The target is the Microcin J25-processing protein McjB C-terminal domain-containing protein from Microbacteriaceae.

Target sequence: MEWKAAQWTAQEAVDAMLSMPYEPSRNFKTIWPSMWCEFASIAIAEALRVRALGDWTFVQAGRPGETSGHAWLEYPSDSGKVEYSIDATLHQFARYDEPYFGPGRTPAAAEFTTTNFKGAWRDWPALSFQPLCYAFADATLRQMGEFN

Starting minibinder: LTFKEETAGLSDDERKKEARNELGKLFDAARKRVDDLVASGASEEEIEAARSHANSIFLYILQLILLPEVTAEEADDYVDEIRQ

Folding the sequences together gives this model.
């Protein structure tokens, strides 16, 4: 897996999902990155898979005592350590100024310590709202010029 | 006056676009309310209820954008439900 190509693909996927015509007010886009973490992570994982940039692990985790959580992508090394992370929505939390595309774990992993799911995103049991997650990833890929 | 009555006489495509626009305005207000409650130190229960309300609007907007089978009448119903 080539990291620079993966990093560029993740950024391209983010640009694509933000360029879709959500509404005239643009306030749907101004909530970015809040509420987007699962949708964005799944769309990015699918974009990386389609471009043969690896099978990224989808992580959904929470904080103790909270009903909401956070999601991001991890790429494991051959030893099983997290080699890279893609946390496109890290900056939804006020203490962070930017997303995290980089080596090791996202800074959020130290805060969201209750792992609710870790694996291929298609195996995520909470896909009970499955049409929206698949539809969003598909729409993002189409906006990127992939799979029409 | 219901949203259906407000948009009477528009085509189905126009009604869906107007519903998206109105849900966008409702979402702005819902997001601002969450931010205001956090800044004022409101209870966790009140903040969570406001977040849940904003999330419901977010999901209705996504359905309108991503699911072409949503009808104009369903779109009007989304607006009226949120306005309650």

All structures and outcomes described here are computed, and none has been measured.

## Positions 27 and 65

What happens when the binder's Phe27 goes to Lys and Ile65 to Val? Phe27 rests on the target's Phe28, Ile31 and Met35, and Ile65 on its Tyr22.

The mutant scores below the starting design, which remains the reference, the best design so far. No reliable pose emerges. A charge on that oily patch may be costly, though the smaller valine could contribute.

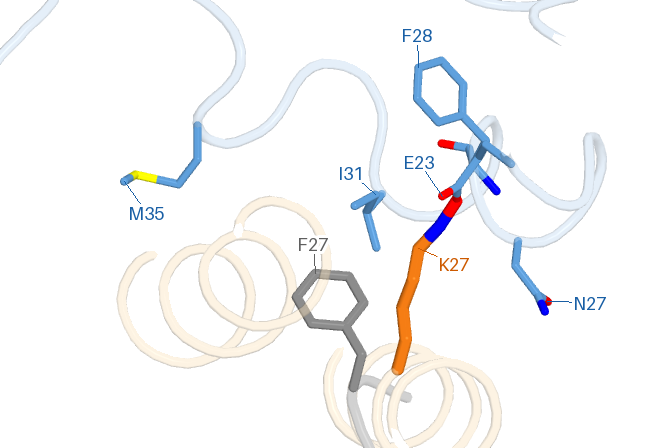
Phe27 to Lys near target Phe28, Ile31 and Met35, with the old side chain gray, the new one orange and the target blue. These views use one predicted model apiece and draw its polar contacts as dashes; only those that persist from model to model count as bonds in the text.

## Positions 31 and 66

How does the binder fare with Arg31 to Val and Leu66 to Val? Arg31 touches target Ile31 and hydrogen-bonds to the Thr30 backbone, while Leu66 meets Leu132, Ala135 and Phe136.

The modelled interface improves, and this mutant becomes the reference. Val31 keeps only the Ile31 contact, Val66 sits against Ala135 and Ala139, and binder Phe27 and Leu67 gain contacts. Compact side chains may let the helices settle closer, but neither replacement is isolated.

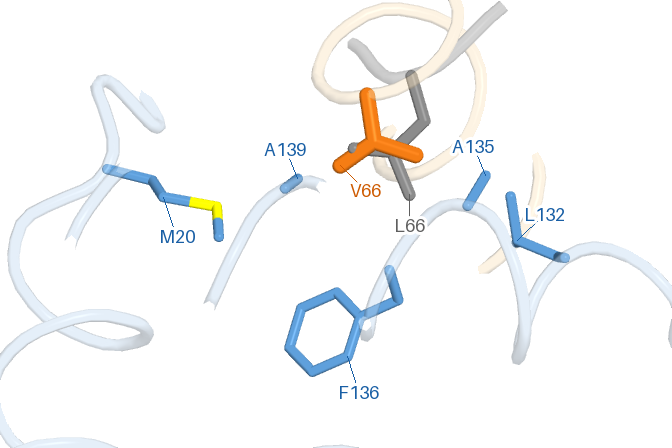
Leu66 to Val beside target Leu132, Ala135, Phe136 and Ala139.

## Positions 27 and 67

What about Phe27 to Leu with Leu67 to Tyr? Phe27 lies against target Asn27, Phe28 and Ile31, and Leu67, in a binder loop, against Leu132 and Ala135.

The pair is predicted to impair binding and is dropped. Tyr67 keeps its partners, but Leu27 misses Asn27, suggesting that the broader ring covers this patch better.

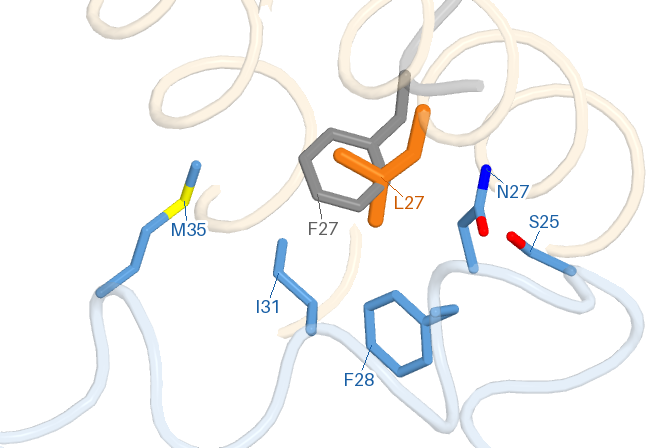
Phe27 to Leu near target Asn27, Phe28 and Ile31.

## Positions 65 and 66

How do Ile65 to Pro and Val66 to Leu affect the end of the binder's third helix? Ile65 contacts target Tyr22, and Val66 contacts Ala135 and Ala139.

The modelled interface deteriorates sharply, leaving no dependable pose. Leu66 was tolerated in the starting design, so suspicion falls on proline, which cannot donate a helical backbone hydrogen bond.

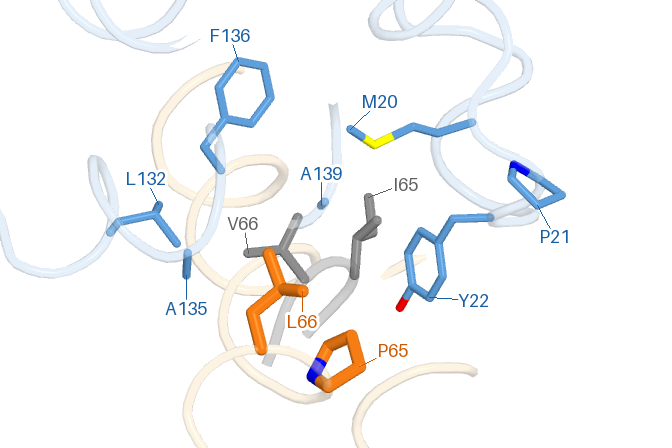
Ile65 to Pro and Val66 to Leu near target Tyr22, Ala135 and Ala139.

## Positions 28 and 66

What follows from Asp28 to Leu and Val66 to Tyr? The binder's Asp28 hydrogen-bonds to target Ser25 and Asn27, while Val66 faces Ala135 and Ala139.

This mutant scores far below the reference and cannot be placed with confidence. Leucine cannot make those hydrogen bonds, and tyrosine may crowd the target helix; either could be responsible.

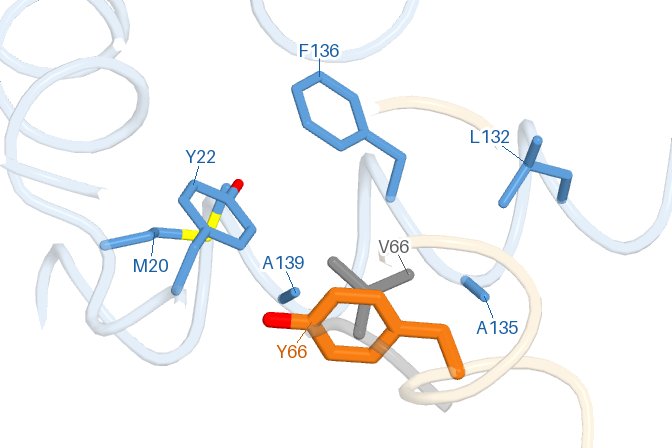
Val66 to Tyr facing target Ala135, Phe136 and Ala139.

## Positions 54 and 62

What do Ala54 to Gly and Leu62 to Lys do? Ala54 only grazes target Met35, whereas Leu62 nestles among Phe28, Phe39, Leu132 and Phe136.

They are predicted to diminish binding greatly, and the pose becomes uncertain. Burying a charge in that hydrophobic pocket is the likely problem, although glycine may also loosen the helix.

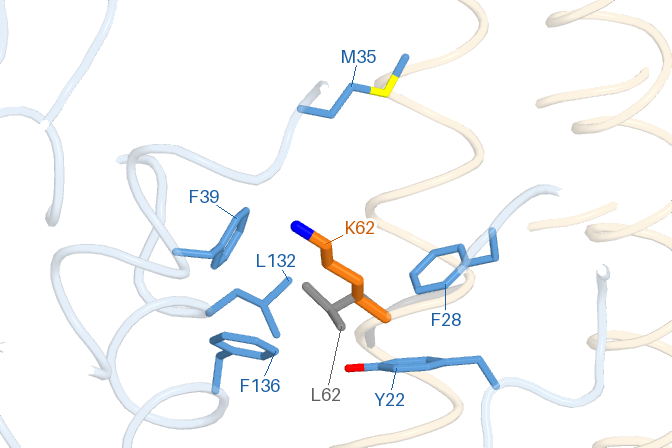
Leu62 to Lys, laid onto the earlier pose, among target Phe28, Phe39, Leu132 and Phe136.

## Positions 21 and 62

And Asn21 to Gly with Leu62 to Ile? Asn21 brushes target Pro24, and Leu62 fills the pocket just described.

Predicted binding is about the same, so the reference stands. Gly21 stays marginal, and Ile62 loses Phe39 but holds the other partners. The pocket seems to tolerate another aliphatic shape.

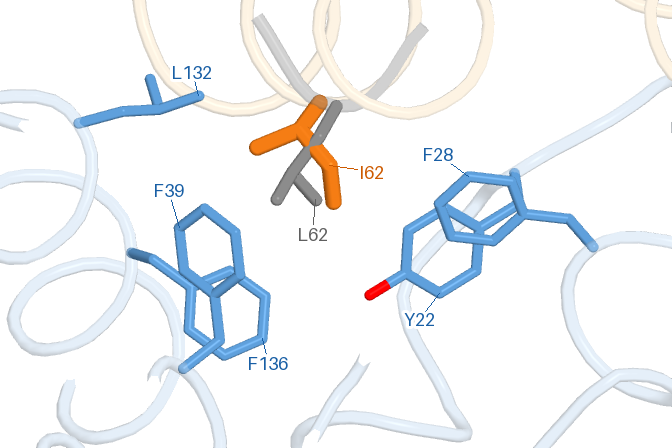
Leu62 to Ile near target Phe28, Phe39, Leu132 and Phe136.

## Positions 20 and 65

What is the effect of Arg20 to Glu and Ile65 to Asn? Both face a target loop, Arg20 at Pro24 and Ile65 at Tyr22.

The modelled interaction gets weaker, and the mutant is set aside. Both contacts persist, so they do not explain the result. Glu20 may be repelled by the target's nearby Glu23.

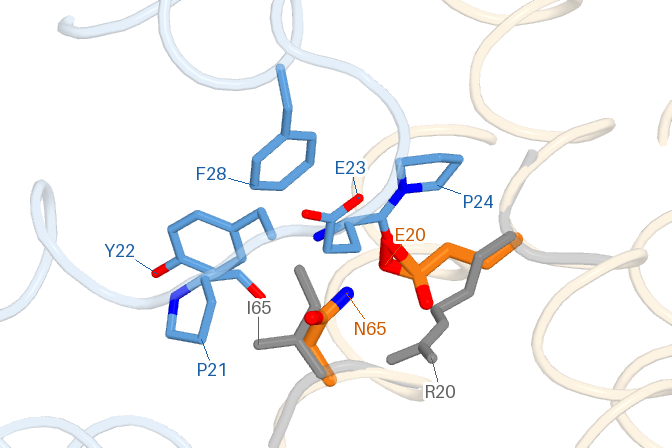
Arg20 to Glu and Ile65 to Asn along target Tyr22, Glu23 and Pro24.

## Positions 24 and 59

How does Gly24 to Val work out alongside Leu59 to Ile? Gly24 skims target Pro24 and Ser25, and Leu59 leans on Phe39.

The modelled interface deteriorates badly, with no trustworthy pose. Glycine may allow a close approach that valine blocks, though this pair alone cannot separate the replacements.

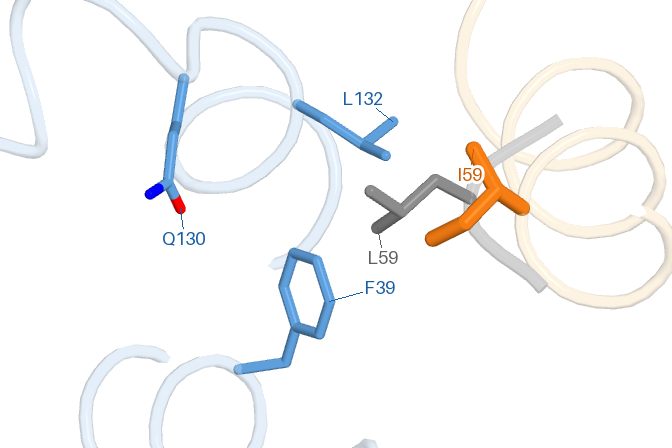
Leu59 to Ile near target Phe39 and Leu132.

## Positions 20 and 67

What comes of Arg20 to Lys and Leu67 to Asp? Arg20 touches target Pro24, and Leu67 touches Leu132 and Ala135.

The mutant scores level with the reference and is not kept. Lys20 preserves the charge and contact, Asp67 has no steady partner, and binder Asp28 gains a hydrogen bond to the target's Asn27 backbone. Packing at position 67 appears dispensable.

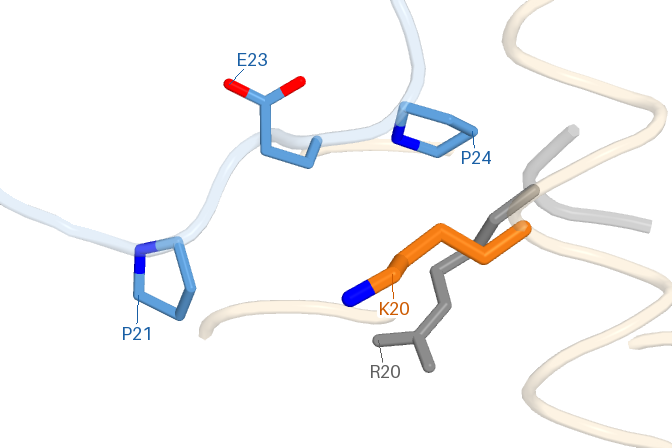
Arg20 to Lys beside target Glu23 and Pro24.

## Positions 58 and 62

What if Phe58 goes to Leu and Leu62 to Tyr? Phe58 contacts target Phe28, Met35, Trp36 and Phe39, next to the pocket holding Leu62.

The change is predicted to impair binding severely, and no convincing pose remains. Leucine may underfill one site while tyrosine overfills the other.

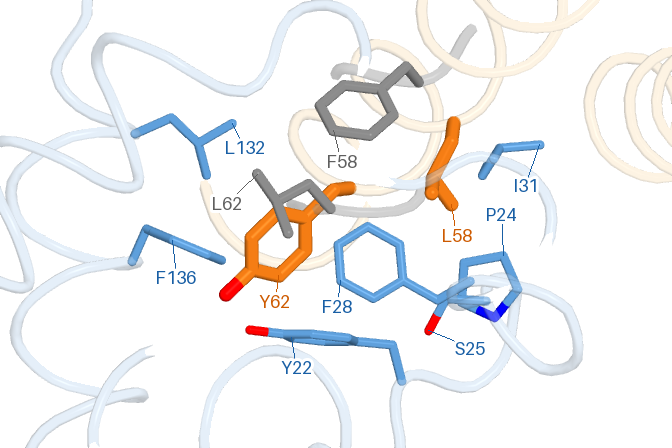
Phe58 to Leu and Leu62 to Tyr near target Phe28, Ile31, Leu132 and Phe136.

## Positions 31 and 65

How does Val31 to Gln combine with Ile65 to Asn? Val31 rests on target Ile31, and Ile65 on Tyr22.

The modelled interaction gets stronger, making this the new reference. Gln31 makes only glancing contact, but Asn65 touches Tyr22 and Phe28 and hydrogen-bonds to the Glu23 backbone. Binder Arg20 and Asp28 gain salt bridges to Glu23 and Arg26, while Phe27 loses target Phe28 and Val66 loses Ala139. Asn65 fared worse alongside Glu20, so any benefit may depend on its companions.

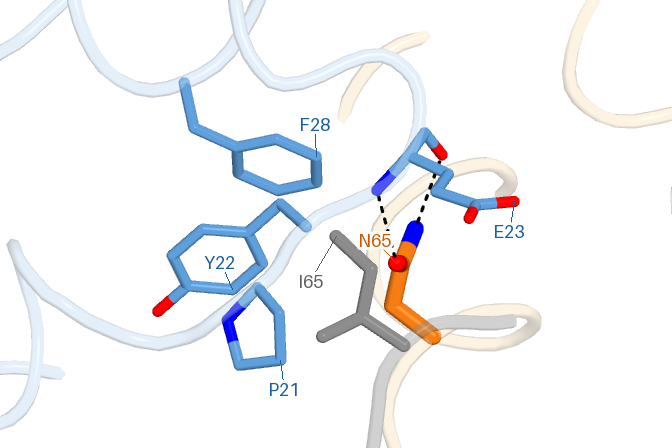
Ile65 to Asn beside target Tyr22, Glu23 and Phe28.

## Positions 58 and 63

Where does Phe58 to Leu lead when paired with Gln63 to Glu? Phe58 now touches target Phe28, Ile31, Met35 and Trp36, and Gln63 touches Leu132.

The mutant scores far below the reference and adopts a different pose. Leu58 moves to Ala135 and Phe136, while Glu63 hydrogen-bonds to the backbone of Asn27 and Phe28. Both mutants lacking Phe58 fare poorly, suggesting that its ring anchors the binder.

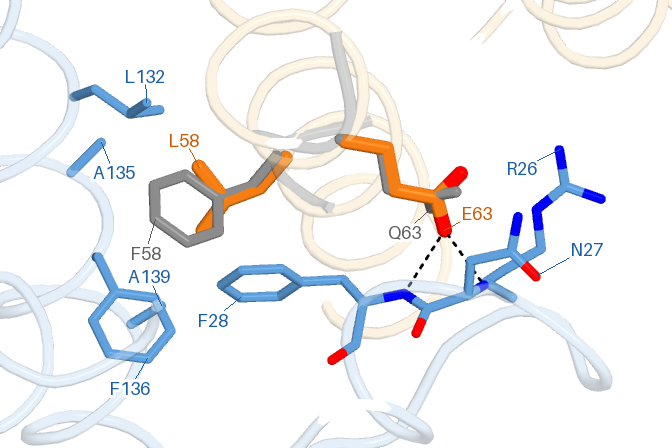
Phe58 to Leu and Gln63 to Glu, with the old binder laid onto the new pose, near target Asn27, Phe28, Ala135 and Phe136.

## Positions 59 and 62

What do Leu59 to Ile and Leu62 to Met bring? Leu59 meets target Phe39 and Phe129, and Leu62 meets Phe28, Phe39, Leu132 and Phe136.

Together they are predicted to boost binding, and both join the reference. Ile59 retains only Phe129, Met62 keeps all of leucine's partners, and binder Gln31 settles onto target Ile31. Flexible methionine may fit the pocket better. Ile59 is tolerated here, which points to Val24 as the earlier problem.

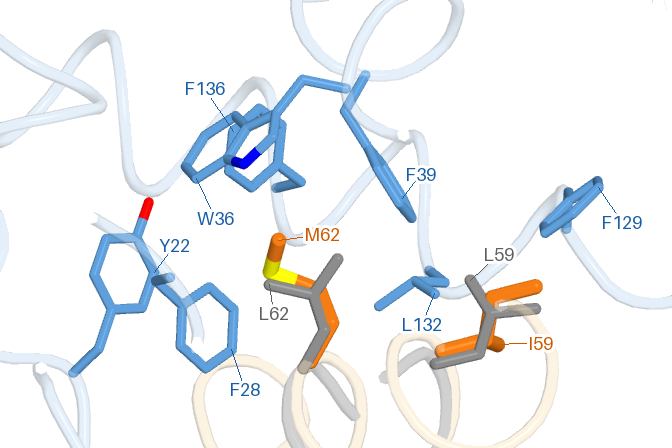
Leu59 to Ile and Leu62 to Met among target Phe28, Phe39, Phe129, Leu132 and Phe136.

## Positions 31 and 63

What results from Gln31 to Tyr and Gln63 to Ala? Gln31 lies on target Ile31, and Gln63 on Leu132.

This mutant scores above the reference and replaces it. Tyr31 spans Ile31 and Met35, Ala63 still reaches Leu132, and binder Glu48 gains contact with target Thr67. The ring plausibly covers more hydrophobic surface, though credit may be shared.

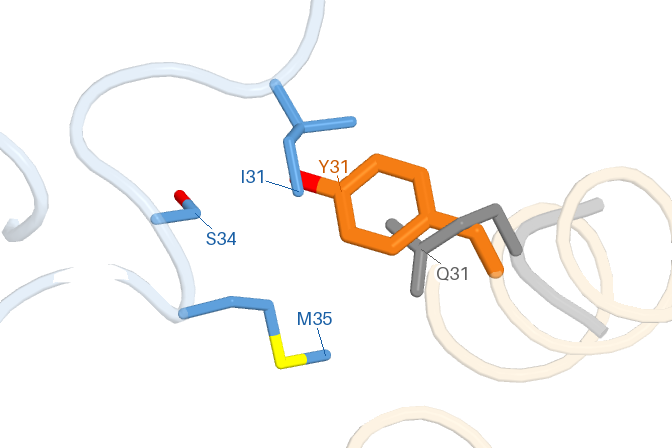
Gln31 to Tyr by target Ile31, Ser34 and Met35.

## Positions 27 and 62

How about Phe27 to Asn with Met62 to Trp? Phe27 contacts target Asn27 and Ile31, while Met62 reaches Tyr22 as well as its pocket partners.

The modelled interaction gets much weaker, and the pose is unresolved. Tryptophan is probably too bulky, and asparagine gives up hydrophobic cover.

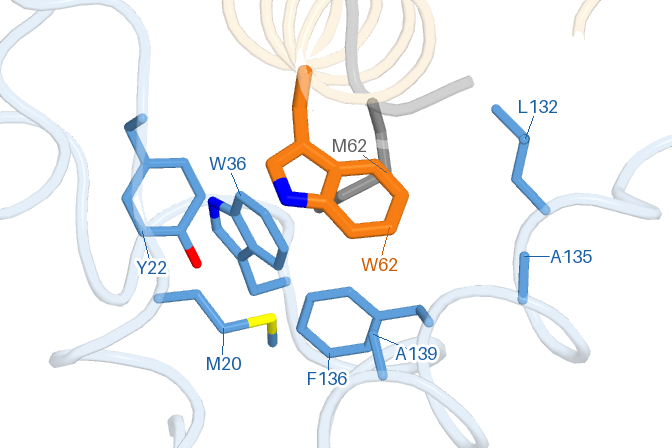
Met62 to Trp near target Tyr22, Trp36, Leu132 and Phe136.

## Positions 28 and 59

What happens with Asp28 to Asn and Ile59 to Gln? Asp28 forms a salt bridge with target Arg26 and a hydrogen bond with Asn27; Ile59 now just brushes Leu132.

The modelled interface deteriorates greatly, so the reference stays. Asn28 keeps the hydrogen bond but loses the salt bridge, Gln59 lies against Phe129 and Leu132, and binder Glu48, Ile61 and Ala63 lose contacts. Both the missing charge and a polar group on oily surface may matter.

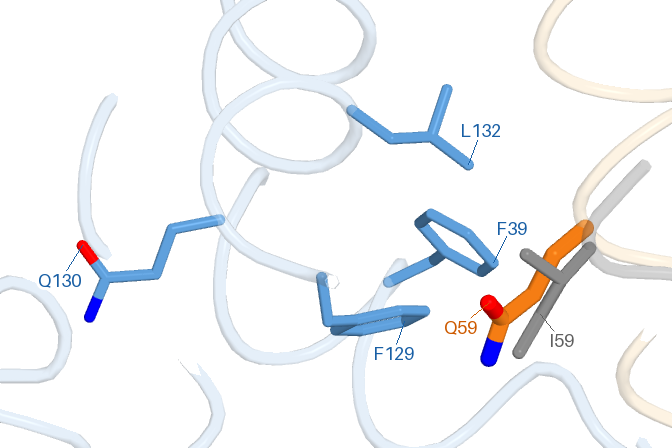
Ile59 to Gln near target Phe39, Phe129 and Leu132.

## What does this target want?

The best design carries Tyr31, Ile59, Met62, Ala63, Asn65 and Val66, and scores far above the start, with a confidently predicted interface.

Final sequence: LTFKEETAGLSDDERKKEARNELGKLFDAAYKRVDDLVASGASEEEIEAARSHANSIFIYIMALNVLPEVTAEEADDYVDEIRQ

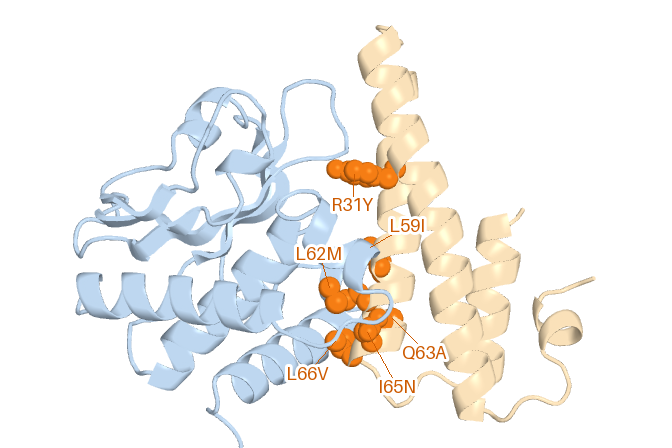
The final complex, with the target pale blue, the binder pale orange and side chains differing from the start as orange spheres.

The predictions favor a hydrophobic core, with binder Phe58 against target Phe28, Met35, Trp36 and Phe39, and a medium-sized, nonpolar side chain such as methionine at 62. Around it they favor aromatic rings at binder positions 27 and 31 over target Ile31, an aliphatic residue at 59, and compact Val66 against Ala135. At the polar rim, they favor binder Arg20 pairing with Glu23, Asp28 with Arg26, and Asn65 with the Glu23 backbone. Position 67 seems forgiving.

They disfavor charge or large rings at binder position 62, losing Phe27, Phe58 or Asp28, an acid at 20, valine at 24, proline at 65 and tyrosine at 66. Because every replacement came in a pair, these individual preferences remain inferences.